# Minibinder variants against a clostridial transcriptional repressor

The target is a transcriptional repressor from Clostridia.

Target sequence: MDVKSRTLRNTHQRQLVLDIVRSSFDHPTAGEVYERARLQDSTISKGTVYRNLKLLSELGEIRKLEMPFGSDHYDFNLEEHYHFLCRRCNKTVDLSIEYRKELNEVPPPAAGYSIEQHRLLLIGLCSDCNT

Starting binder sequence: EHRELEDYIRMNDIDSPESAAETLLLFALEVLAEDIEDVIEAAEKGKKKDAEKHAEELIDDIEFFGGEIIRVLTDEEYYEEVRRSSRRRRRR

This is the structural model for those sequences.
Amino acid sequence: MDVKSRTLRNTHQRQLVLDIVRSSFDHPTAGEVYERARLQDSTISKGTVYRNLKLLSELGEIRKLEMPFGSDHYDFNLEEHYHFLCRRCNKTVDLSIEYRKELNEVPPPAAGYSIEQHRLLLIGLCSDCNT
Amino acid sequence: EHRELEDYIRMNDIDSPESAAETLLLFALEVLAEDIEDVIEAAEKGKKKDAEKHAEELIDDIEFFGGEIIRVLTDEEYYEEVRRSSRRRRRR
């Protein structure tokens, strides 16, 4: 296999992964992205999906939502906002509360410290699990 | 249904570059085994082009995971990022 053919395939695979995350409003996990990607490219590997999710996150084209339990989720929405996590089914949804950027501007804990970001994650039960 | 990298991180206590490399390797071996199974299945069904594509995926995965393993062993800053991330995930 020549280098040019692999480069074109890799570019198409990256775009496929990006398109899946962009069309997924349910904050999919890597496994869910893989299952959806296979519907369009039956030969794509789990490794390729992980590699491209990592790359796209590092490039800032998607956001990786690190979770305290369960799998990480991926979000196409690059605007700062907050999330809810269901502790039973891992469903992740956007919160409607306004992002409070001023929380990054509070006094640092000590001289020489700088605050770069904050995150808010509310944990509870979604309507399906709250029965 | 699928074991994720995060599952391996929780199963292993990452406290050194070597333990980080081991964790990545365990996940990589699962992925590579699945790639090989896909090559074999496509070949058994006479789907030569599919088998070739699965083999290309296998090669890409070997290169990617090999690079990640080397990176945690040789790049202290990257290892520390991985270690800090693993500690955030150990609360259950």
């Amino acid at each position: 296999m020549d280098v040019k053919s692999r480069t074109l395939r890799n570019t198409h695979q990256r775009q496929l992964v990006l398109d899946i995350v962009r069309s997924s409003f349910d904050h999919p996990t890597a496994g869910e992205v893989y299952e959806r990607a296979r519907l369009q490219d039956s030969t794509i590997s789990k490794g390729t999906v992980y590699r491209n999710l990592k790359l796209l996150s590092e490039l800032g084209e998607i956001r990786k939502l690190e979770m305290p339990f369960g799998s990480d989720h991926y979000d196409f929405n690059l605007e700062e906002h907050y999330h809810f996590l269901c502790r039973r089914c891992n469903k992740t949804v956007d919160l409607s509360i306004e992002y409070r950027k001023e929380l990054n501007e509070v006094p640092p804990p000590a001289a020489g410290y700088s605050i770069e970001q904050h995150r808010l994650l509310l944990i509870g039960l979604c309507s399906d699990c709250n029965t | 249904e699928h074991r994720e990298l995060e599952d391996y991180i929780r199963m292993n206590d990452i406290d050194s570059p070597e333990s980080a490399a081991e964790t990545l390797l365990l996940f990589a071996l699962e992925v590579l085994a699945e790639d090989i199974e896909d090559v074999i299945e496509a070949a058994e069904k006479g789907k030569k082009k599919d088998a070739e594509k699965h083999a290309e995926e296998l090669i890409d995965d070997i290169e990617f995971f090999g690079g990640e393993i080397i990176r945690v062993l040789t790049d202290e800053e990257y290892y520390e990022e991985v270690r800090r991330s693993s500690r955030r995930r150990r609360r259950r």

All structures and effects described here are computational predictions, and none has been checked by experiment.

## The central helices

The first variant changed binder phenylalanine 64 to alanine, in helix 3, where the ring lay against target Arg51 and Lys54. The result was a large predicted loss relative to the parent, the starting design. Alanine only grazed Arg51, and binder Glu34 and Glu68 lost their packing against target lysines. A methyl group was probably too small to cover the long aliphatic portions of Arg51 and Lys54.

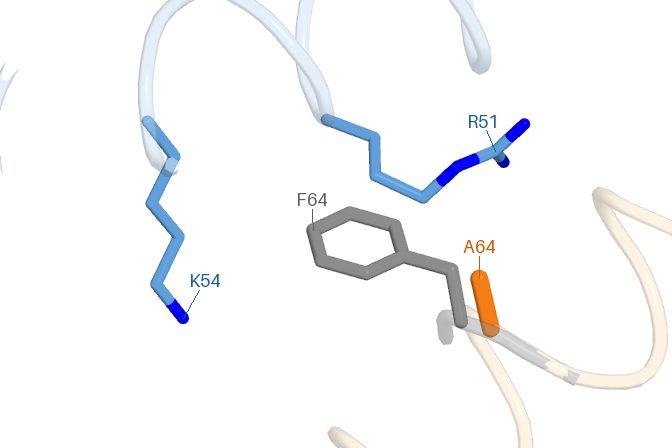
Phenylalanine 64 to alanine beside Arg51 and Lys54, with the old side chain gray, the new one orange and target residues blue. Each close-up shows one of several predicted models, with close polar atoms joined by dashes; the text goes by what most predictions agree on, which may be fewer bonds.

Binder glutamate 57 to arginine replaced a helix 3 residue that formed a salt bridge with target Arg9, hydrogen-bonded to Gln13, Ser45 and Thr48, and rested against Ile44. This was predicted to destabilize the complex severely. No reliable binding arrangement emerged, plausibly because a bulky cation could not serve a site rich in hydrogen-bond donors and flanked by arginine.

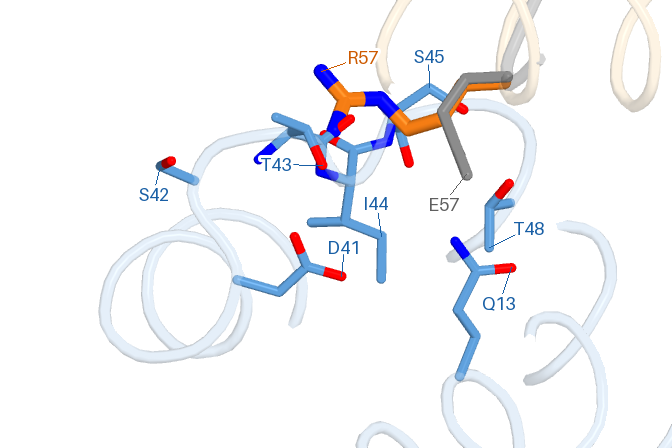
Glutamate 57 to arginine, overlaid on the parent's pose, near target Gln13, Ile44, Ser45 and Thr48.

In helix 2, binder phenylalanine 27, which leaned on target Tyr50, was changed to tryptophan. The mutation was predicted to impair binding. Tryptophan still met Tyr50, but binder Glu68 no longer packed against target Lys54. The larger ring may have shifted the fit without adding useful contact.

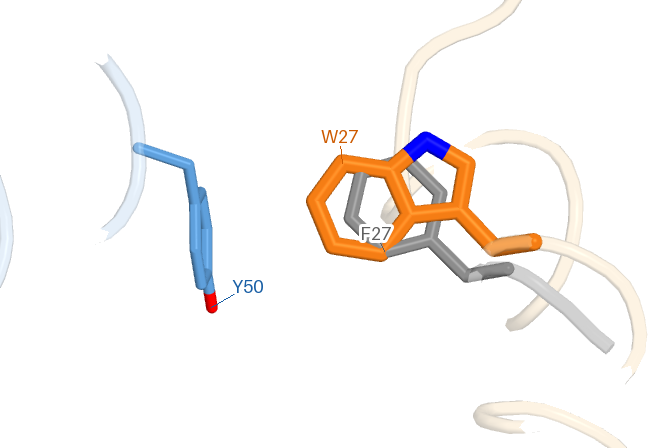
Phenylalanine 27 to tryptophan beside target Tyr50.

The next variant combined binder phenylalanine 27 to proline, histidine 54 to isoleucine and arginine 91 to methionine. Phe27 had touched target Tyr50 and His54 target Thr43, while Arg91, in the tail, had no persistent partner. A large predicted loss followed, and the binder could not be placed reliably. Proline could have disrupted helix 2 as well as removing the ring, although no mutation was isolated.

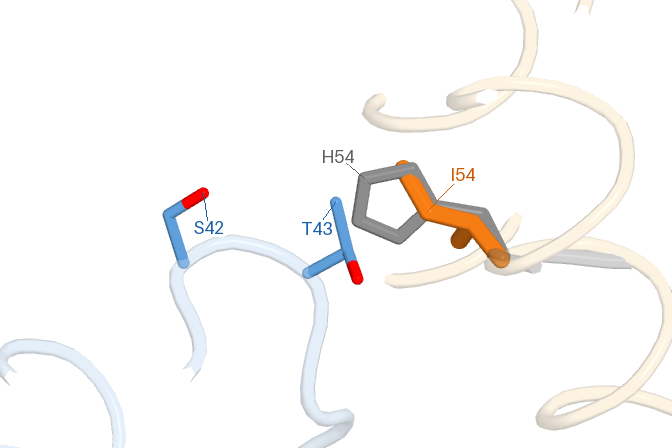
Histidine 54 to isoleucine near target Ser42 and Thr43.

Binder histidine 54 to asparagine, aspartate 61 to glutamate and serine 85 to glutamate were then introduced together. His54 lay on target Thr43, Asp61 hydrogen-bonded to Ser45 and the Thr48 backbone beside Gly47, and Ser85, in helix 4, brushed Glu66. The combination was predicted to impair binding strongly. Glu61 kept the aspartate's contacts, but Asn54 scarcely reached Thr43. Glu85 approached target Asp72, and the salt bridges from binder Arg88 and Arg89 to target Glu66 and Asp72 disappeared. Repulsion at this acidic patch may have contributed.

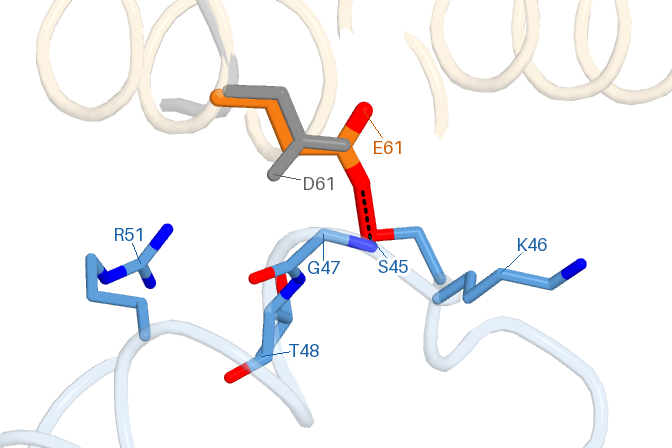
Aspartate 61 to glutamate near target Ser45, Gly47, Thr48 and Arg51.

Binder phenylalanine 64 to tyrosine revisited the ring lying on target Arg51 and Lys54. This mutation was predicted to stabilize the complex, and the variant became the parent. Tyrosine packed against the same residues, so the contacts did not explain the gain. Its hydroxyl may have suited the charged surroundings while the ring preserved the coverage that alanine lacked.

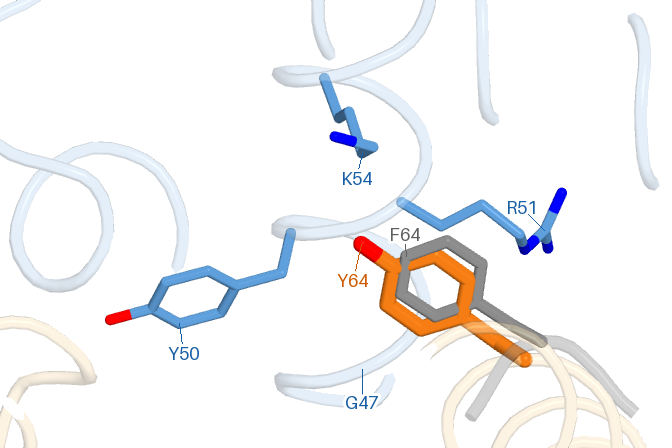
Phenylalanine 64 to tyrosine among target Gly47, Tyr50, Arg51 and Lys54.

## The terminal loops and the target's 43–50 segment

In the Tyr64 parent, binder glutamate 4 hydrogen-bonded to target Thr29, Tyr50 and the Gly31 backbone, and touched Ser71. Changing it to aspartate left predicted binding essentially unchanged, and the mutation was not retained. The shorter acid traded those bonds for a hydrogen bond to Ser71, suggesting some adaptability in the N-terminal loop.

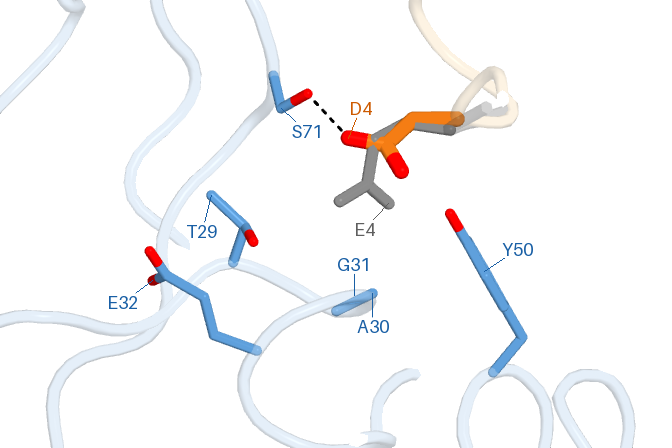
Glutamate 4 to aspartate near target Thr29, Gly31, Tyr50 and Ser71.

Binder arginine 89 to lysine altered a tail residue that paired with target Asp72 and sat near the similarly charged Lys64. There was no clear predicted gain or loss, so the parent stood. Lysine kept the salt bridge without approaching Lys64, and either cation apparently served here.

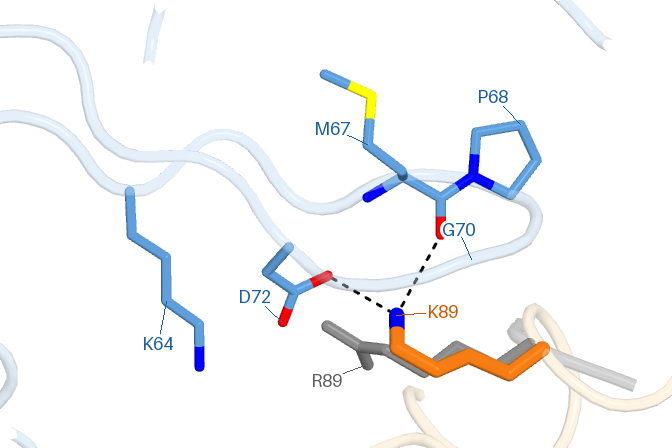
Arginine 89 to lysine near target Lys64, Gly70 and Asp72.

Binder phenylalanine 65, which covered target Gly47 from helix 3, was changed to isoleucine. The model predicted a destabilized complex. Isoleucine made no lasting target contact, and binder Val31 left target Lys46; new interactions, including a salt bridge from binder Glu30 to Lys46, did not compensate. Glycine leaves the target's helix backbone exposed, and a flat ring probably reached it better than a shorter, branched chain.

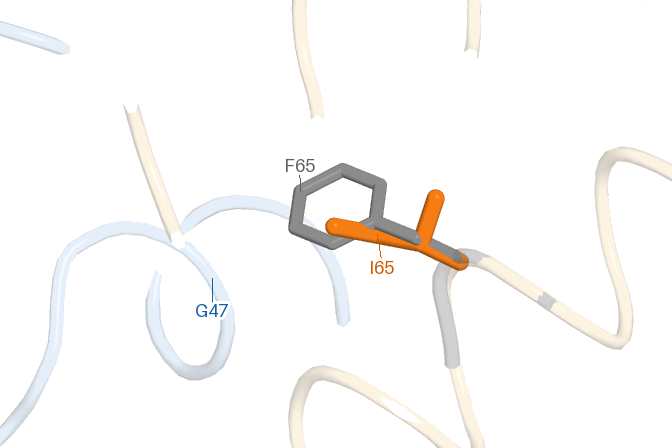
Phenylalanine 65 to isoleucine beside target Gly47.

Binder aspartate 50 to lysine reversed a helix 3 charge that only skimmed target Thr43. Predicted binding stayed about level, and the parent was kept. Lysine did pack against Thr43, but this peripheral contact seemed to add little.

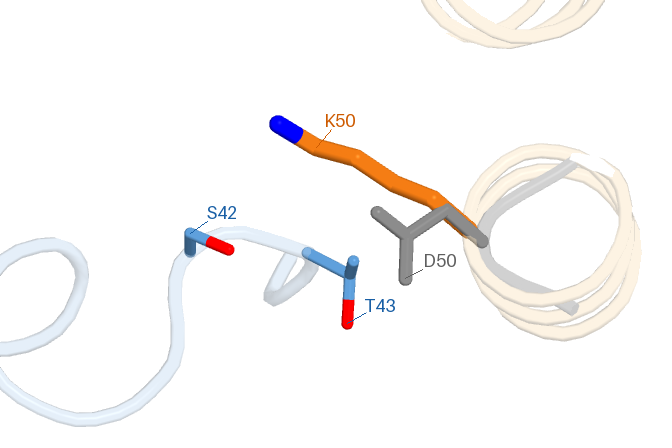
Aspartate 50 to lysine near target Ser42 and Thr43.

Binder histidine 2 to glycine was next combined with aspartate 50 to lysine and arginine 89 to lysine. His2 and Asp50 had lightly touched target Lys46 and Thr43, respectively, and Arg89 had paired with Asp72. The set was predicted to be neutral and was not adopted. Lys50 met Thr43, and Lys89 kept Asp72 while adding a hydrogen bond to the target's Met67 backbone. Losing binder Glu4's bond to Thr29 and Glu68's salt bridge to Lys54 may have offset these additions.

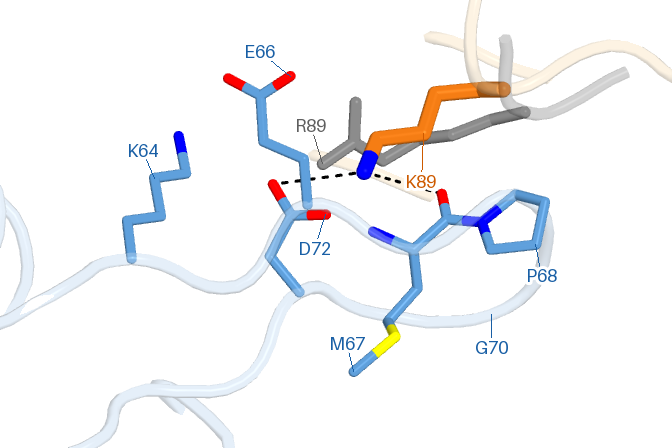
Arginine 89 to lysine near target Lys64, Met67 and Asp72.

Binder lysine 53 to glycine removed a helix 3 side chain that rested on target Thr43. Predicted stability hardly moved, and the parent remained. Glycine retained only a glancing contact, again suggesting that packing on Thr43 mattered little.

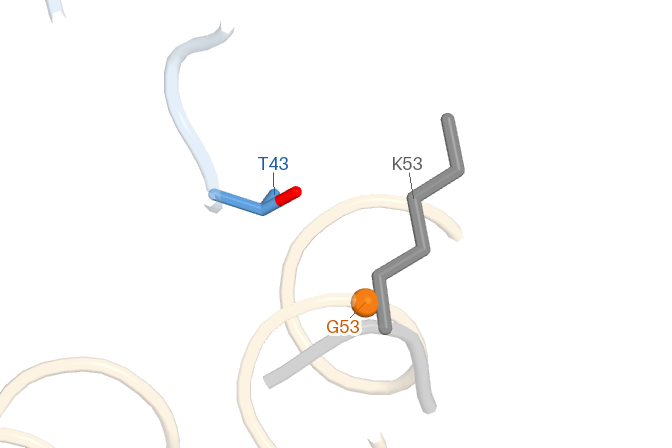
Lysine 53 to glycine beside target Thr43.

Another variant combined binder histidine 2 to glycine, arginine 10 to glutamate in helix 1, and aspartate 50 to lysine. The original residues made only faint contact with target Lys46, Gly70 and Thr43, respectively. Together the mutations gave a predicted gain, and all were carried into the new parent. Lys50 packed against Thr43, and Glu10 grazed Phe69 and Gly70. Binder Phe27 also reached target Lys46, and binder Arg89 hydrogen-bonded to the Gly70 backbone. Gly2 and Lys50 had appeared in neutral variants, which pointed toward Glu10, but it was never tested alone and its sparse contacts offered no explanation.

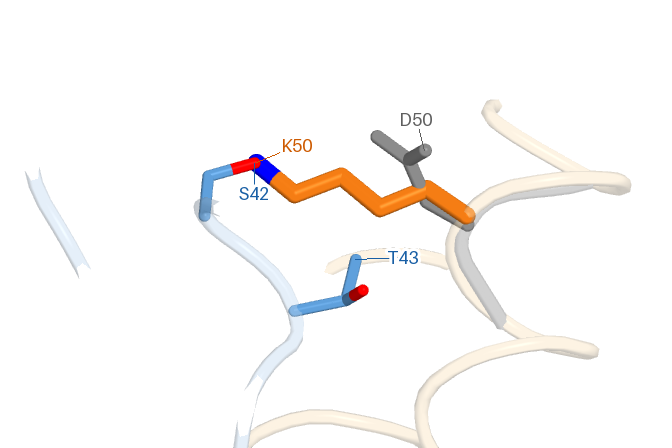
Aspartate 50 to lysine beside target Ser42 and Thr43.

## Helix 3 and the target's basic residues

Binder valine 72 to alanine trimmed a helix 3 residue with no regular target contact. The predicted effect was negligible, and the parent was unchanged. Alanine likewise stayed clear of the target. Binder Tyr78 lost its contacts with target Lys54, which therefore appeared dispensable in this setting.

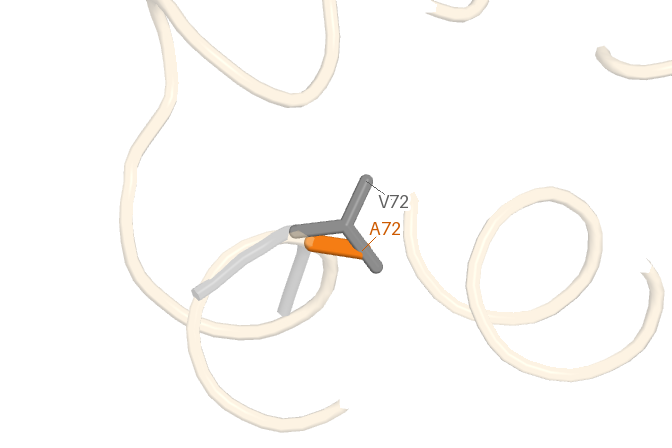
Valine 72 to alanine, with no target residue close enough to be drawn.

Binder aspartate 60 to glutamate, glutamate 68 to serine and arginine 89 to lysine were made together. Asp60 had formed salt bridges with target Arg6 and Arg9, Glu68 with Lys54, and Arg89 with Asp72. This variant was predicted to destabilize the complex greatly. Glu60 kept its partners and added Arg51, but Ser68 and Lys89 disengaged. Binder Tyr78 also left target Lys54, which paired instead with binder Glu81, itself near target Glu58. Losing the peripheral charge pairs may have been costly, although the longer Glu60 could also have shifted the helix.

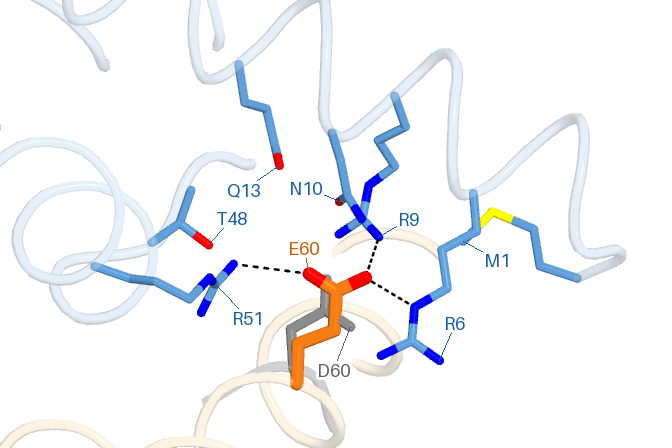
Aspartate 60 to glutamate near target Arg6, Arg9 and Arg51.

The following variant carried binder glutamate 4 to aspartate, lysine 50 to tyrosine and glutamate 57 to asparagine. Glu4 had bonded to target Thr29, Ala30, Gly31 and Tyr50, Lys50 had touched Thr43, and Glu57 had engaged Arg9, Gln13, Ser45 and Thr48. The outcome was a predicted loss. Asp4 bonded to target Gly31, Tyr50 and Ser71, and the binder's new tyrosine stayed on Thr43. Asn57 merely touched Ser45 and bonded to the Thr43 backbone. Since Asp4 had been tolerated earlier, the missing Glu57 network was the likeliest cause, though it was not isolated.

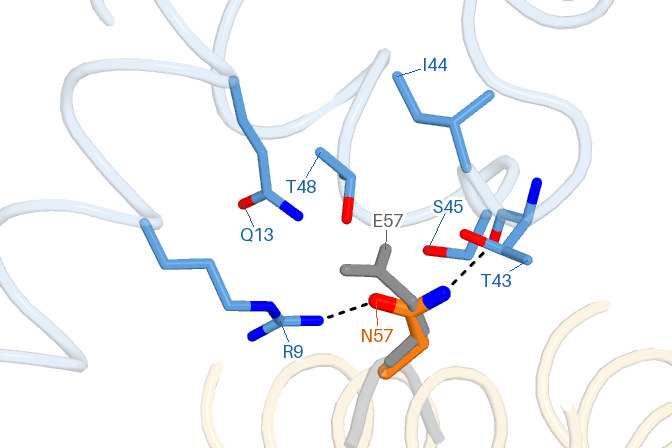
Glutamate 57 to asparagine near target Arg9, Gln13, Thr43 and Ser45.

Binder glutamate 4 to leucine, phenylalanine 27 to isoleucine and glutamate 57 to proline altered both of those polar networks and the ring lying on target Lys46 and Tyr50. Binding was predicted to be severely impaired. No dependable complex was obtained. None of the new side chains could hydrogen-bond, and proline may have distorted helix 3, but their contributions could not be separated.

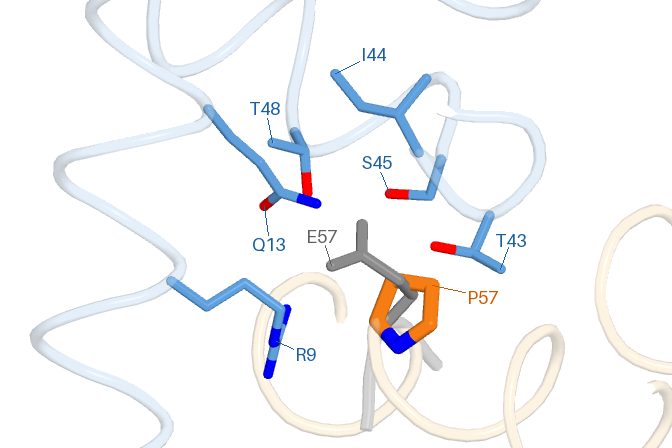
Glutamate 57 to proline near target Arg9, Gln13, Ser45 and Thr48.

## The overall interface

The best design carried histidine 2 to glycine, arginine 10 to glutamate, aspartate 50 to lysine and phenylalanine 64 to tyrosine. It was predicted to bind better than the starting design, with a confidently modelled interface.

Final binder sequence: EGRELEDYIEMNDIDSPESAAETLLLFALEVLAEDIEDVIEAAEKGKKKKAEKHAEELIDDIEYFGGEIIRVLTDEEYYEEVRRSSRRRRRR

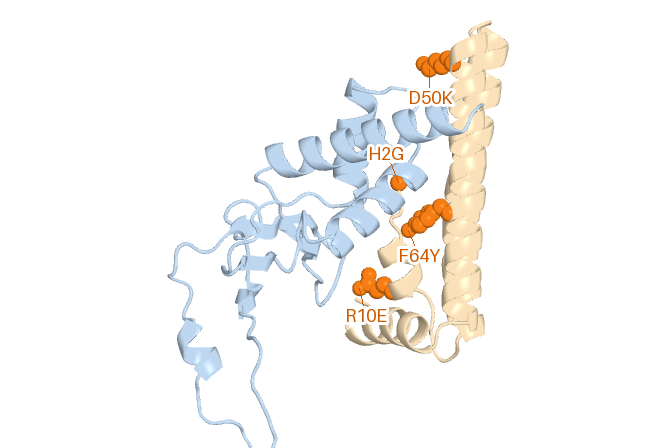
The final complex, with the target pale blue, the binder pale orange and side chains that differ from the start as orange spheres.

The predictions favored an acidic helix 3 against the target's basic face. Binder Glu57 appeared central, with a carboxylate reaching target Arg9, Gln13, Ser45 and Thr48. Binder Glu56, Asp60 and Glu63 paired with target Arg6 or Arg9, Asp61 bonded to Ser45 and Thr48, and Glu68 met Lys54, although these were not tested individually.

Aromatic binder residues supplied the favored packing: tyrosine at 64 against target Arg51, phenylalanine at 65 over Gly47, and phenylalanine rather than tryptophan at 27 against Tyr50. Binder position 4 accepted either acid, while positions 50, 53 and 72 tolerated the single mutations tried. Near target Glu66 and Asp72, the models favored keeping binder positions 88 and 89 cationic.

The predictions argued against reversing the charge at binder position 57 or replacing the rings at 64 and 65 with smaller aliphatic groups. With less certainty, because the evidence came from combined mutations, they also disfavored helical prolines, neutral residues at 57 or 68, and added acid near target Asp72.